The target was a glutathione peroxidase from Agaricomycetes, possibly a single domain of it: MTRADIKERVDKIIEENKVAVFSKSYCPYCMKAKKLLQNNYSDVQTTVLELDTENDGAQIQDYLQEKSGQRTVPNIFIGQKHIGGSSDLADLENEGKLKALMA

The starting binder was an antibody Fv, with heavy (HC) and light (LC) chains each numbered sequentially: VH: EVKLVESGGGLVQPGGSLTLSCATSGFTFDDYLMYWVRQTPEKRLEWVAYIWPLGDEIYYSDAVKGRFTISRDNAKNTLFLQMSRLKSEDTAVYYCARGYGAALDYWGQGTSVTVSS VL: DVVMTQTPLSLPVSLGDQASISCRSSQSVPTNFFFNTLHWYLQKPGQSPKLLIYKISDRFSGVPDRFSGSGSGTDFTLKISRVEAEDLGVYFCSQSNSDFTFTFGGGTKLEIK

Predicted starting complex, target first:
């Protein structure tokens, strides 16, 4: 895929889903984030893209770095806003702020 | 090429101690959950302990909790299992294994531990 | 605790045959748990186990397409469409748990008639 195709795909995923998680299937911090979302927010429209199974996974990560300042996974967006990684998601949940972002 | 090489197994008497090592190469060691899994003489596979990539979370099966200590040295790409107060039921081949999501994608060749009087 | 039961315990085949191995879990995968899933491993004679199929049906890298996994609920199947000599050994199913732990089946030995 071209860089423009990568941008369009990633931006569409973020725009069309309340929660977008860019993930790697082997990453335990990605699994921790996905577990939190499933356990507490299973009714929220969520898309997970497993970058390690994508032919263009590294190029997607490069674009995510450009877009958000973060190349690492999990890379989480809620309501089109960049949340960060697993610890950022957990902090919001523990502070009681994550439910409001899902509304 | 991913490689996992266990060492340190042997024959030990009940109540004894033993430290296993797993030397790794061919991957970024500190990206992965690492496991010890054992295969009993009856050929049953049982998870023993696992440790998170940065060593910040550590978990043990009930069978070994309080007796075994898992650790990792990420600078040397090495996983360890310190075993103490060994029992005959700890007799097994001990494998080092790499976590791959909810599966174990690479296993070492194993090191044999026999606990016998 | 979850119990994984494999059948048959031994499966004699001729090279080129189809083979089918069953794995039954004592508990169904709850719809609300993220990581309750089933994997298959092959342990060849004198070797350690190797990942073959993960998440019920996904072939691990380098695994030939003659291997396929299927199933749901409590019943799972590994199929080999045309058995080759390198396929011989003991097959283990495994259920992974949401706490990153595993329960393994007792194994099925695939061997030549």
């Amino acid at each position: 895929m071209t860089r423009a195709d990568i941008k369009e795909r990633v931006d569409k995923i973020i725009e069309e889903n309340k929660v977008a998680v860019f993930s790697k299937s082997y990453c335990p911090y990605c699994m921790k984030a996905k577990k939190l979302l499933q356990n507490n927010y299973s009714d929220v429209q969520t898309t997970v893209l497993e970058l390690d199974t994508e032919n263009d996974g590294a190029q997607i990560q490069d674009y995510l770095q450009e877009k958000s300042g973060q190349r690492t996974v999990p890379n989480i967006f809620i309501g089109q806003k960049h949340i960060g990684g697993s610890s950022d998601l957990a902090d919001l949940e523990n502070e009681g702020k994550l439910k409001a972002l899902m509304a | 090429e991913v490689k996992l090489v266990e060492s340190g197994g042997g024959l030990v008497q009940p109540g004894g101690s033993l430290t296993l090592s797993c030397a790794t190469s061919g991957f970024t060691f500190d990206d992965y959950l690492m496991y010890w899994v054992r295969q009993t003489p009856e050929k049953r596979l049982e998870w023993v302990a696992y440790i998170w990539p940065l060593g910040d979370e550590i978990y043990y099966s009930d069978a070994v909790k309080g007796r075994f200590t898992i650790s990792r040295d990420n600078a040397k790409n090495t996983l360890f299992l310190q075993m103490s107060r060994l029992k005959s039921e700890d007799t097994a081949v001990y494998y080092c294994a790499r976590g791959y999501g909810a599966a174990l994608d690479y296993w070492g060749q194993g090191t044999s531990v026999t606990v016998s009087s | 605790d979850v119990v994984m039961t494999q059948t048959p315990l031994s499966l004699p085949v001729s090279l080129g045959d189809q083979a089918s191995i069953s794995c039954r879990s004592s508990q169904s995968v709850p719809t609300n748990f993220f990581f309750n899933t089933l994997h298959w491993y092959l342990q060849k004679p004198g070797q350690s186990p190797k990942l073959l199929i993960y998440k019920i049906s996904d072939r691990f890298s380098g695994v030939p397409d003659r291997f396929s996994g299927s199933g749901s609920g409590t019943d799972f199947t590994l199929k080999i469409s045309r058995v080759e000599a390198e396929d011989l050994g003991v097959y283990f199913c495994s259920q992974s748990n949401s706490d990153f732990t595993f329960t393994f089946g007792g194994g099925t030995k695939l061997e030549i008639k």

The site ran from a target loop containing Tyr26 into a helix presenting Pro28, Tyr29, Met31, Lys32, Lys35 and Gln38. The HC covered the loop and the start of the helix, with HC Glu57 forming a salt bridge to target Lys32, while the LC lay farther along the helix. Below, residues marked HC or LC belong to the binder, and those they contact belong to the target. Every structure and binding effect was computed, and none was measured.

Round 1 applied HC Tyr32Phe + Ala102Gly to the starting design, the first template (the best design so far). HC Tyr32 had rested against Tyr26, and HC Ala102 had grazed Met31. The pair came out behind in the prediction. No reliable binding mode emerged, so the loss of the hydroxyl could not be separated from that of the methyl group.

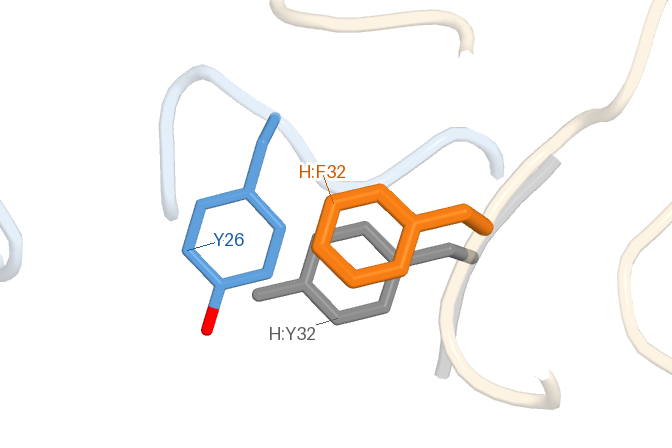
HC Tyr32Phe beside target Tyr26, with the old side chain gray, the new one orange and target residues blue. Each close-up shows one of several predicted models, with close polar atoms joined by dashes; the text counts only contacts that most of the models share.

Round 2 combined HC Asp56Met + LC Phe100Ile. The aspartate in CDR-H2 had lightly touched Tyr29, and the phenylalanine in CDR-L3 had packed against Met31. Computed binding went down. The model could not place this variant with confidence, and either the lost charge or the lost ring might have been responsible.

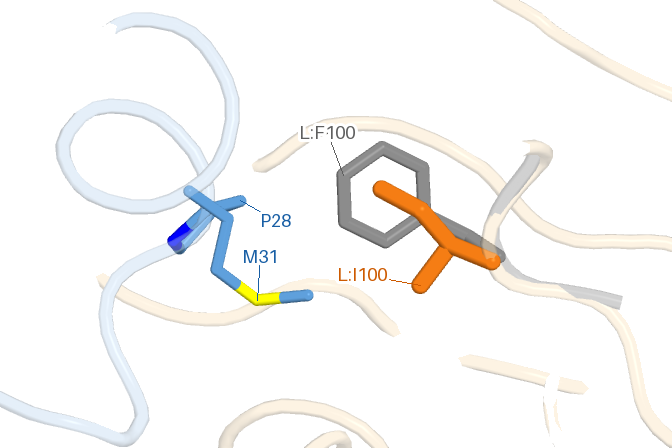
LC Phe100Ile near target Pro28 and Met31, with the variant overlaid on the earlier design's pose.

In round 3, LC Phe100Leu alone changed that same neighbor of Met31. The variant was expected to be a weaker binder. Its pose was uncertain, but the single mutation suggested that hydrophobicity was not enough here. Aromatic rings pair well with methionine's sulfur, and leucine offers a smaller surface of a different shape.

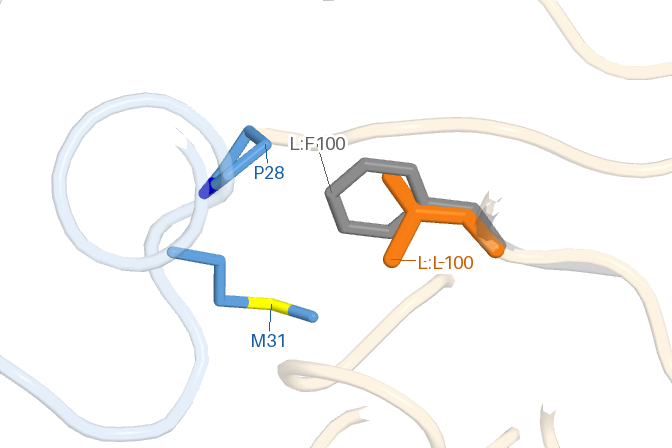
LC Phe100Leu, superimposed on the earlier design's pose, with target Pro28 and Met31.

Round 4 tested HC Trp52Val in CDR-H2, where the indole had spanned Pro28, Tyr29 and Lys32. This was predicted to destabilize the complex. No trustworthy pose was found. Valine was probably too short to cover the surface that the broad tryptophan ring had reached.

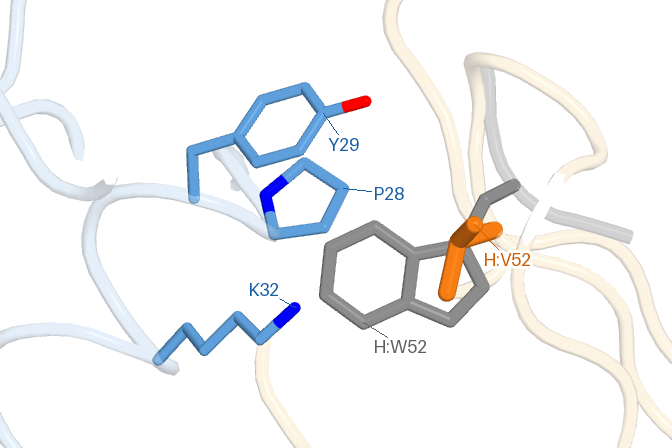
HC Trp52Val with target Pro28, Tyr29 and Lys32.

Round 5 brought HC Leu54Arg + Ala102Leu, at positions that had only brushed Tyr29 and Met31, respectively. The design came out ahead in the prediction and became the template. HC Arg54 lay against Tyr29 and hydrogen-bonded to it, while HC Leu102 packed against Met31. Elsewhere, LC Asn32 reached Gln38, and LC Ser98 lost a backbone hydrogen bond to Lys35. Both longer side chains plausibly filled loose spots, arginine suiting a polar aromatic and leucine a methionine, though their shares of the gain were unknown.

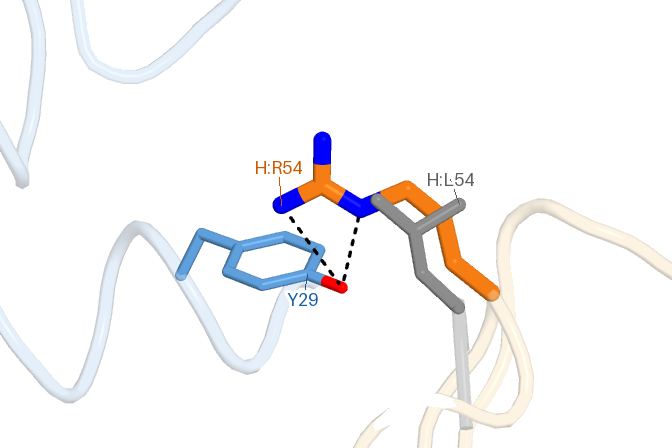
HC Leu54Arg beside target Tyr29.

Round 6 made HC Gly99Gln + LC Ser98Asp. The glycine in CDR-H3 had been in marginal contact with Tyr26, and the serine in CDR-L3 had leaned on Lys35. Computed binding fell. HC Gln99 met Met31, and LC Asp98 made a backbone hydrogen bond to Lys35 but no salt bridge. HC Tyr100 gained a hydrogen bond to target Asp52, while LC Asn32 left Gln38. These contacts did not readily explain the decline.

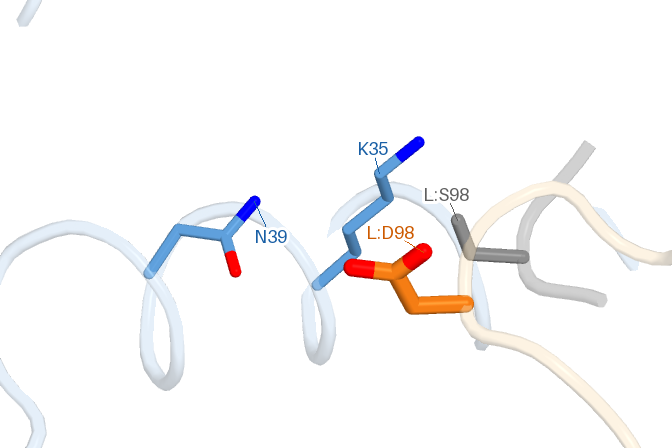
LC Ser98Asp with target Lys35 and Asn39.

Round 7 changed CDR-L3 with LC Ser98Val + Phe100Ala. In the template, the serine sat against Lys35 and the phenylalanine against both Pro28 and Met31. A weaker binder was expected. The variant had no dependable pose. Removing the ring was a likely cause, given round 3, although the valine may have contributed.

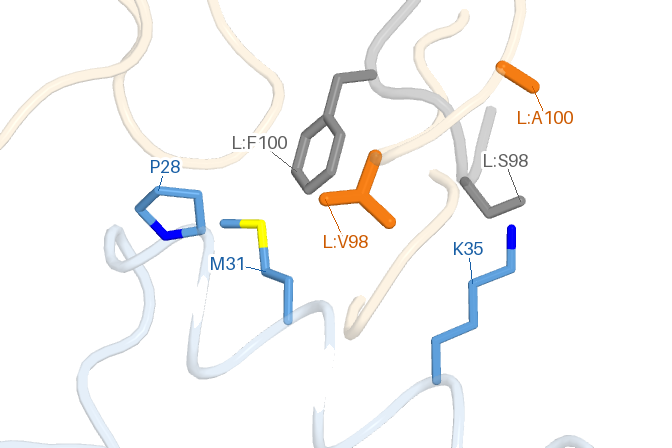
LC Ser98Val + Phe100Ala with target Pro28, Met31 and Lys35.

Round 8 introduced HC Asp31Glu + Pro53Glu. The aspartate in CDR-H1 had skimmed Tyr26 and Pro28, and the proline in CDR-H2 had nestled against Pro28 and Tyr29. The pair came out far behind in the prediction. The complex could not be modelled confidently. One possible reason was that a flexible, charged side chain had replaced a rigid ring at a largely nonpolar contact.

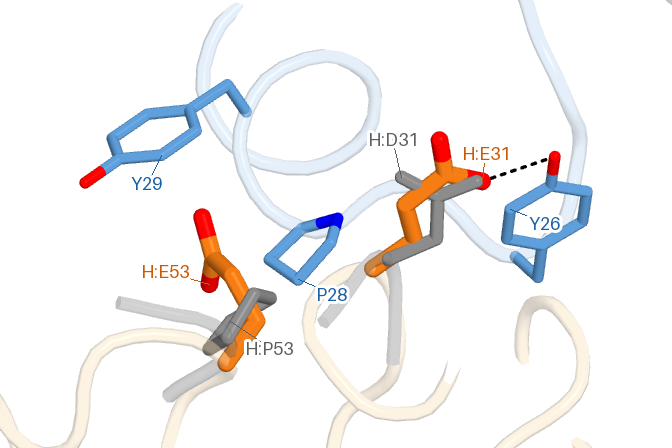
HC Pro53Glu + Asp31Glu with target Tyr26, Pro28 and Tyr29.

Round 9 paired HC Gly101Lys + LC Phe100Leu. The glycine had lain at the edge of contact with Ser25 and Tyr26, and the phenylalanine had covered Pro28 and Met31. Computed binding dropped sharply, and no credible pose remained. The leucine had already been unfavorable on the earlier template, and a lysine so near the target loop may have added crowding.

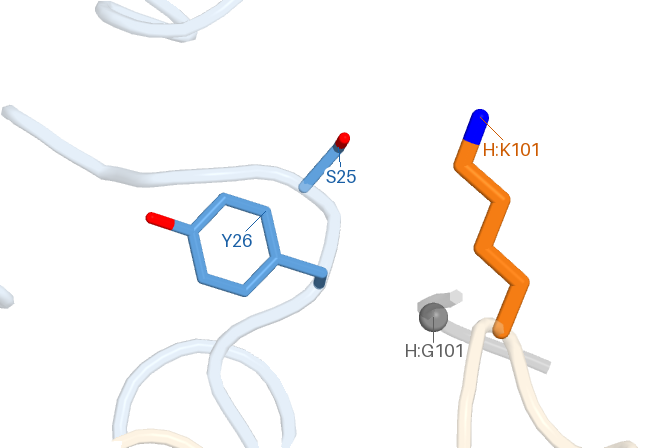
HC Gly101Lys beside target Ser25 and Tyr26.

Round 10 tried HC Asp31Asn + LC Phe33Tyr. The aspartate had lightly touched Tyr26 and Pro28, while the phenylalanine in CDR-L1 had rested on Gln38 and Val48. Predicted binding was about the same, so the template was kept. HC Asn31 only grazed Pro28, LC Tyr33 had no consistent partner, and LC Ser98 came away from Lys35. Those lost contacts apparently mattered little in this template.

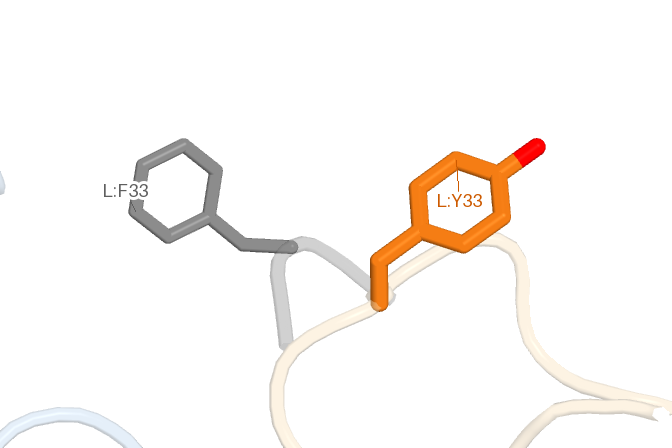
LC Phe33Tyr, with the old binder overlaid on the new pose and no target residue close enough to draw.

In round 11, HC Pro53Ile + Gly101Thr replaced the proline against Pro28 and Tyr29 and the glycine next to Ser25 and Tyr26. The mutations were predicted to destabilize the complex greatly. No pose was reliable enough to interpret. Each position had now featured in another large loss, perhaps because proline and glycine support loop shapes that other residues cannot, but neither was mutated alone.

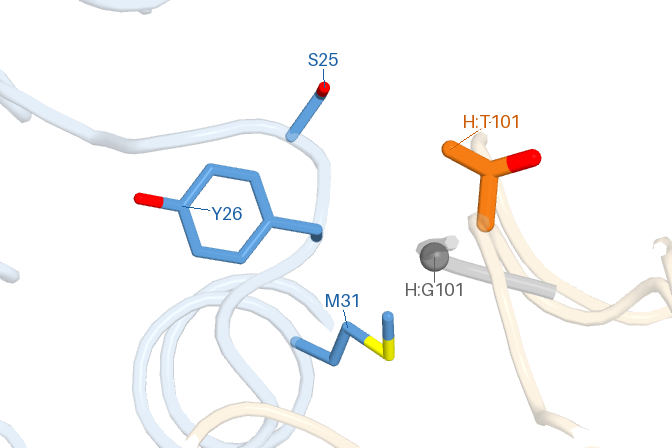
HC Gly101Thr with target Ser25, Tyr26 and Met31.

Round 12 tested LC Ser98Phe at the serine bordering Lys35. The variant came out roughly level in the prediction and was not carried forward. The new ring settled against Gln38 instead, as did LC Phe34. The position seemed to have room for bulk, but exchanging one packing partner for another brought no evident benefit.

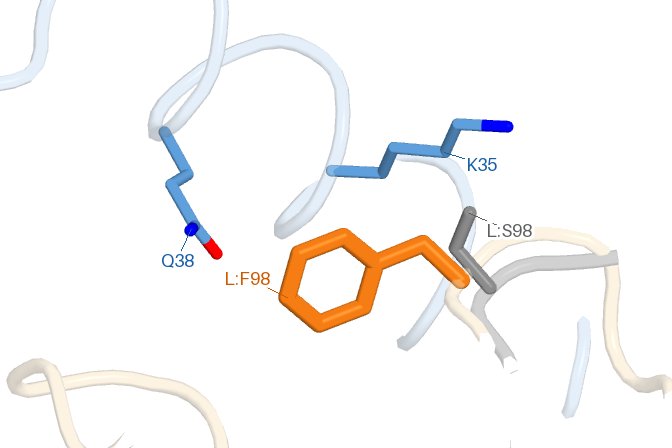
LC Ser98Phe with target Lys35 and Gln38.

Round 13 combined HC Asp31Glu + LC Ser98Asp, replacing the aspartate that skimmed Tyr26 and Pro28 and the serine against Lys35. This design was expected to be a much stronger binder and became the template. HC Glu31 formed a salt bridge with Lys24 and a hydrogen bond to Tyr26, and LC Asp98 formed a salt bridge with Lys35. HC Arg54 gained a backbone hydrogen bond to Tyr29, and HC Asp56 both packed against that tyrosine and hydrogen-bonded to it, while LC Asn32 lost Gln38.

Glutamate's extra methylene probably supplied the reach to Lys24, so that carboxylates met lysines at opposite ends of the site. Both mutations had appeared in losing pairs, in rounds 6 and 8. That cast suspicion on their earlier partners, HC Gly99Gln and HC Pro53Glu, although the two acids might also have needed each other.

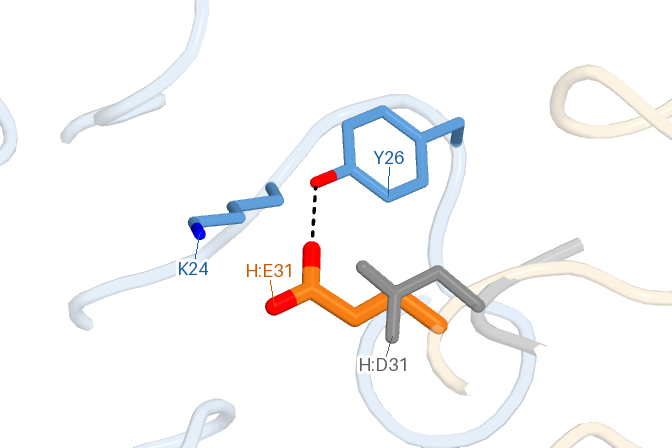
HC Asp31Glu with target Lys24 and Tyr26.

Round 14 made LC Thr101Leu at a CDR-L3 position with no persistent target contact. Computed binding held about steady, and the template stayed. The leucine found no partner either, which probably explained the indifference.

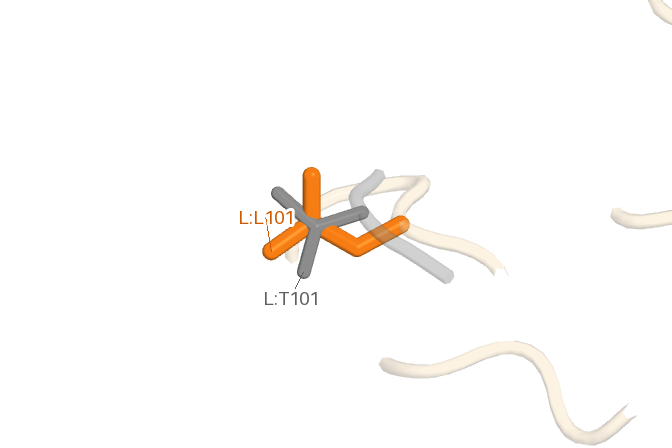
LC Thr101Leu, with no target residue near enough to draw.

Round 15 made HC Ala103Glu at a CDR-H3 position that likewise lacked a persistent target contact. The mutation was predicted to stabilize the complex and was carried forward. The glutamate made no steady contact, so direct interactions did not account for the gain. Long-range attraction to the lysine-rich site or an effect on loop shape was possible.

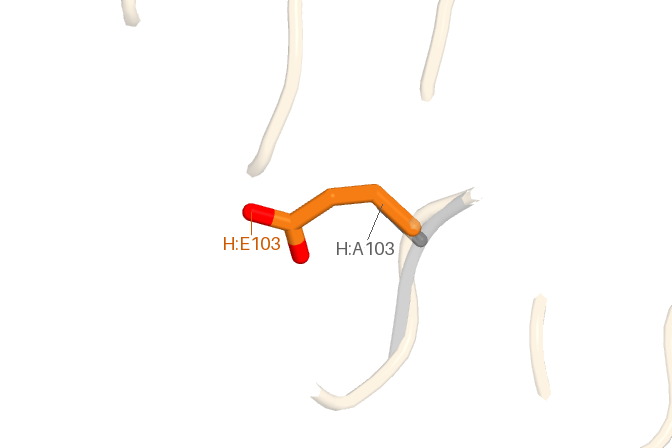
HC Ala103Glu, with no target residue near enough to draw.

Round 16 tried HC Gly99Asn + LC Phe34Glu. The glycine had brushed Tyr26, and the phenylalanine in CDR-L1 had packed against Gln38. The prediction showed little change, and the template was retained. HC Asn99 still only brushed Tyr26, while LC Glu34 lay loosely near Met31, Lys34 and Gln38 without a salt bridge. LC Phe35 gained contact with target Lys34, but HC Gly101 lost a backbone-to-backbone hydrogen bond with Tyr26. Small gains and losses may have cancelled.

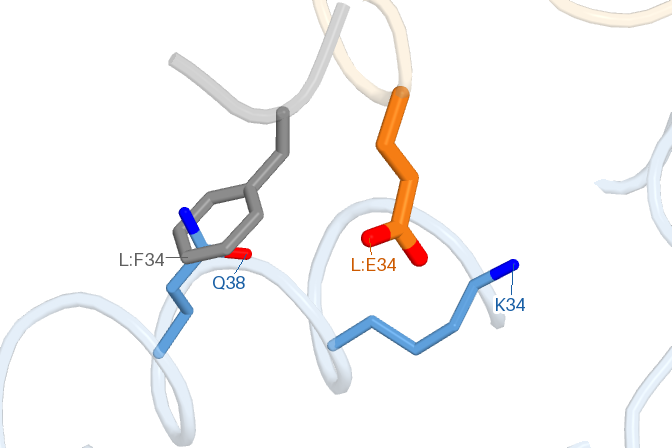
LC Phe34Glu with target Lys34 and Gln38, the old binder overlaid on the new pose.

The best design was the one from round 15, carrying HC Asp31Glu + Leu54Arg + Ala102Leu + Ala103Glu and LC Ser98Asp. It had a confidently modelled interface and came out far ahead of the start in the prediction: VH: EVKLVESGGGLVQPGGSLTLSCATSGFTFDEYLMYWVRQTPEKRLEWVAYIWPRGDEIYYSDAVKGRFTISRDNAKNTLFLQMSRLKSEDTAVYYCARGYGLELDYWGQGTSVTVSS VL: DVVMTQTPLSLPVSLGDQASISCRSSQSVPTNFFFNTLHWYLQKPGQSPKLLIYKISDRFSGVPDRFSGSGSGTDFTLKISRVEAEDLGVYFCSQSNDDFTFTFGGGTKLEIK

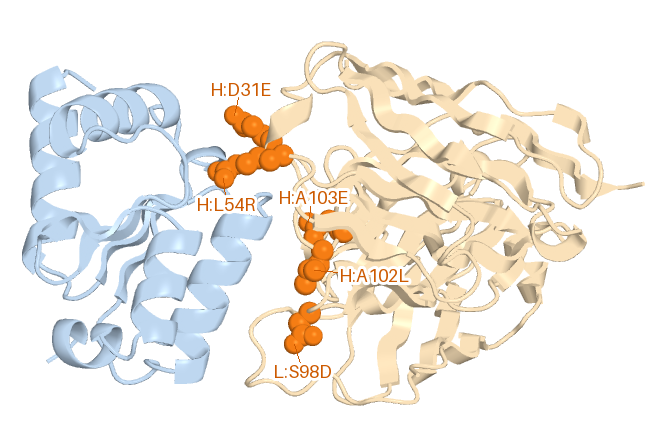
The final complex, with the target pale blue, the binder pale orange and side chains that differ from the start as orange spheres.

Overall, the predictions favored a ring-rich, nonpolar center flanked by acids. HC Trp52 and Pro53 covered target Pro28 and Tyr29, HC Leu33 added to the cover of Pro28, and LC Phe100 and HC Leu102 met Met31. HC Arg54 and Asp56 supplied polar partners for Tyr29. At the target loop, HC Tyr32 and Tyr100 lay against Tyr26, HC Tyr100 hydrogen-bonded to Ser25 and Asp52, and HC Gly101 bonded to the Tyr26 backbone. The favored charges were carboxylates able to reach a lysine: HC Glu31 for Lys24, HC Glu57 for Lys32 and LC Asp98 for Lys35. HC Glu103 also helped, without an identified partner.

The predictions argued most directly against smaller aliphatic residues in place of HC Trp52 or LC Phe100. They also discouraged replacing HC Pro53 or Gly101 and, more tentatively, placing glutamine at HC 99, though that evidence came only from paired mutations. Changes at LC 33, 34 and 101 left computed binding about where it was, suggesting more freedom at those edges than at the center.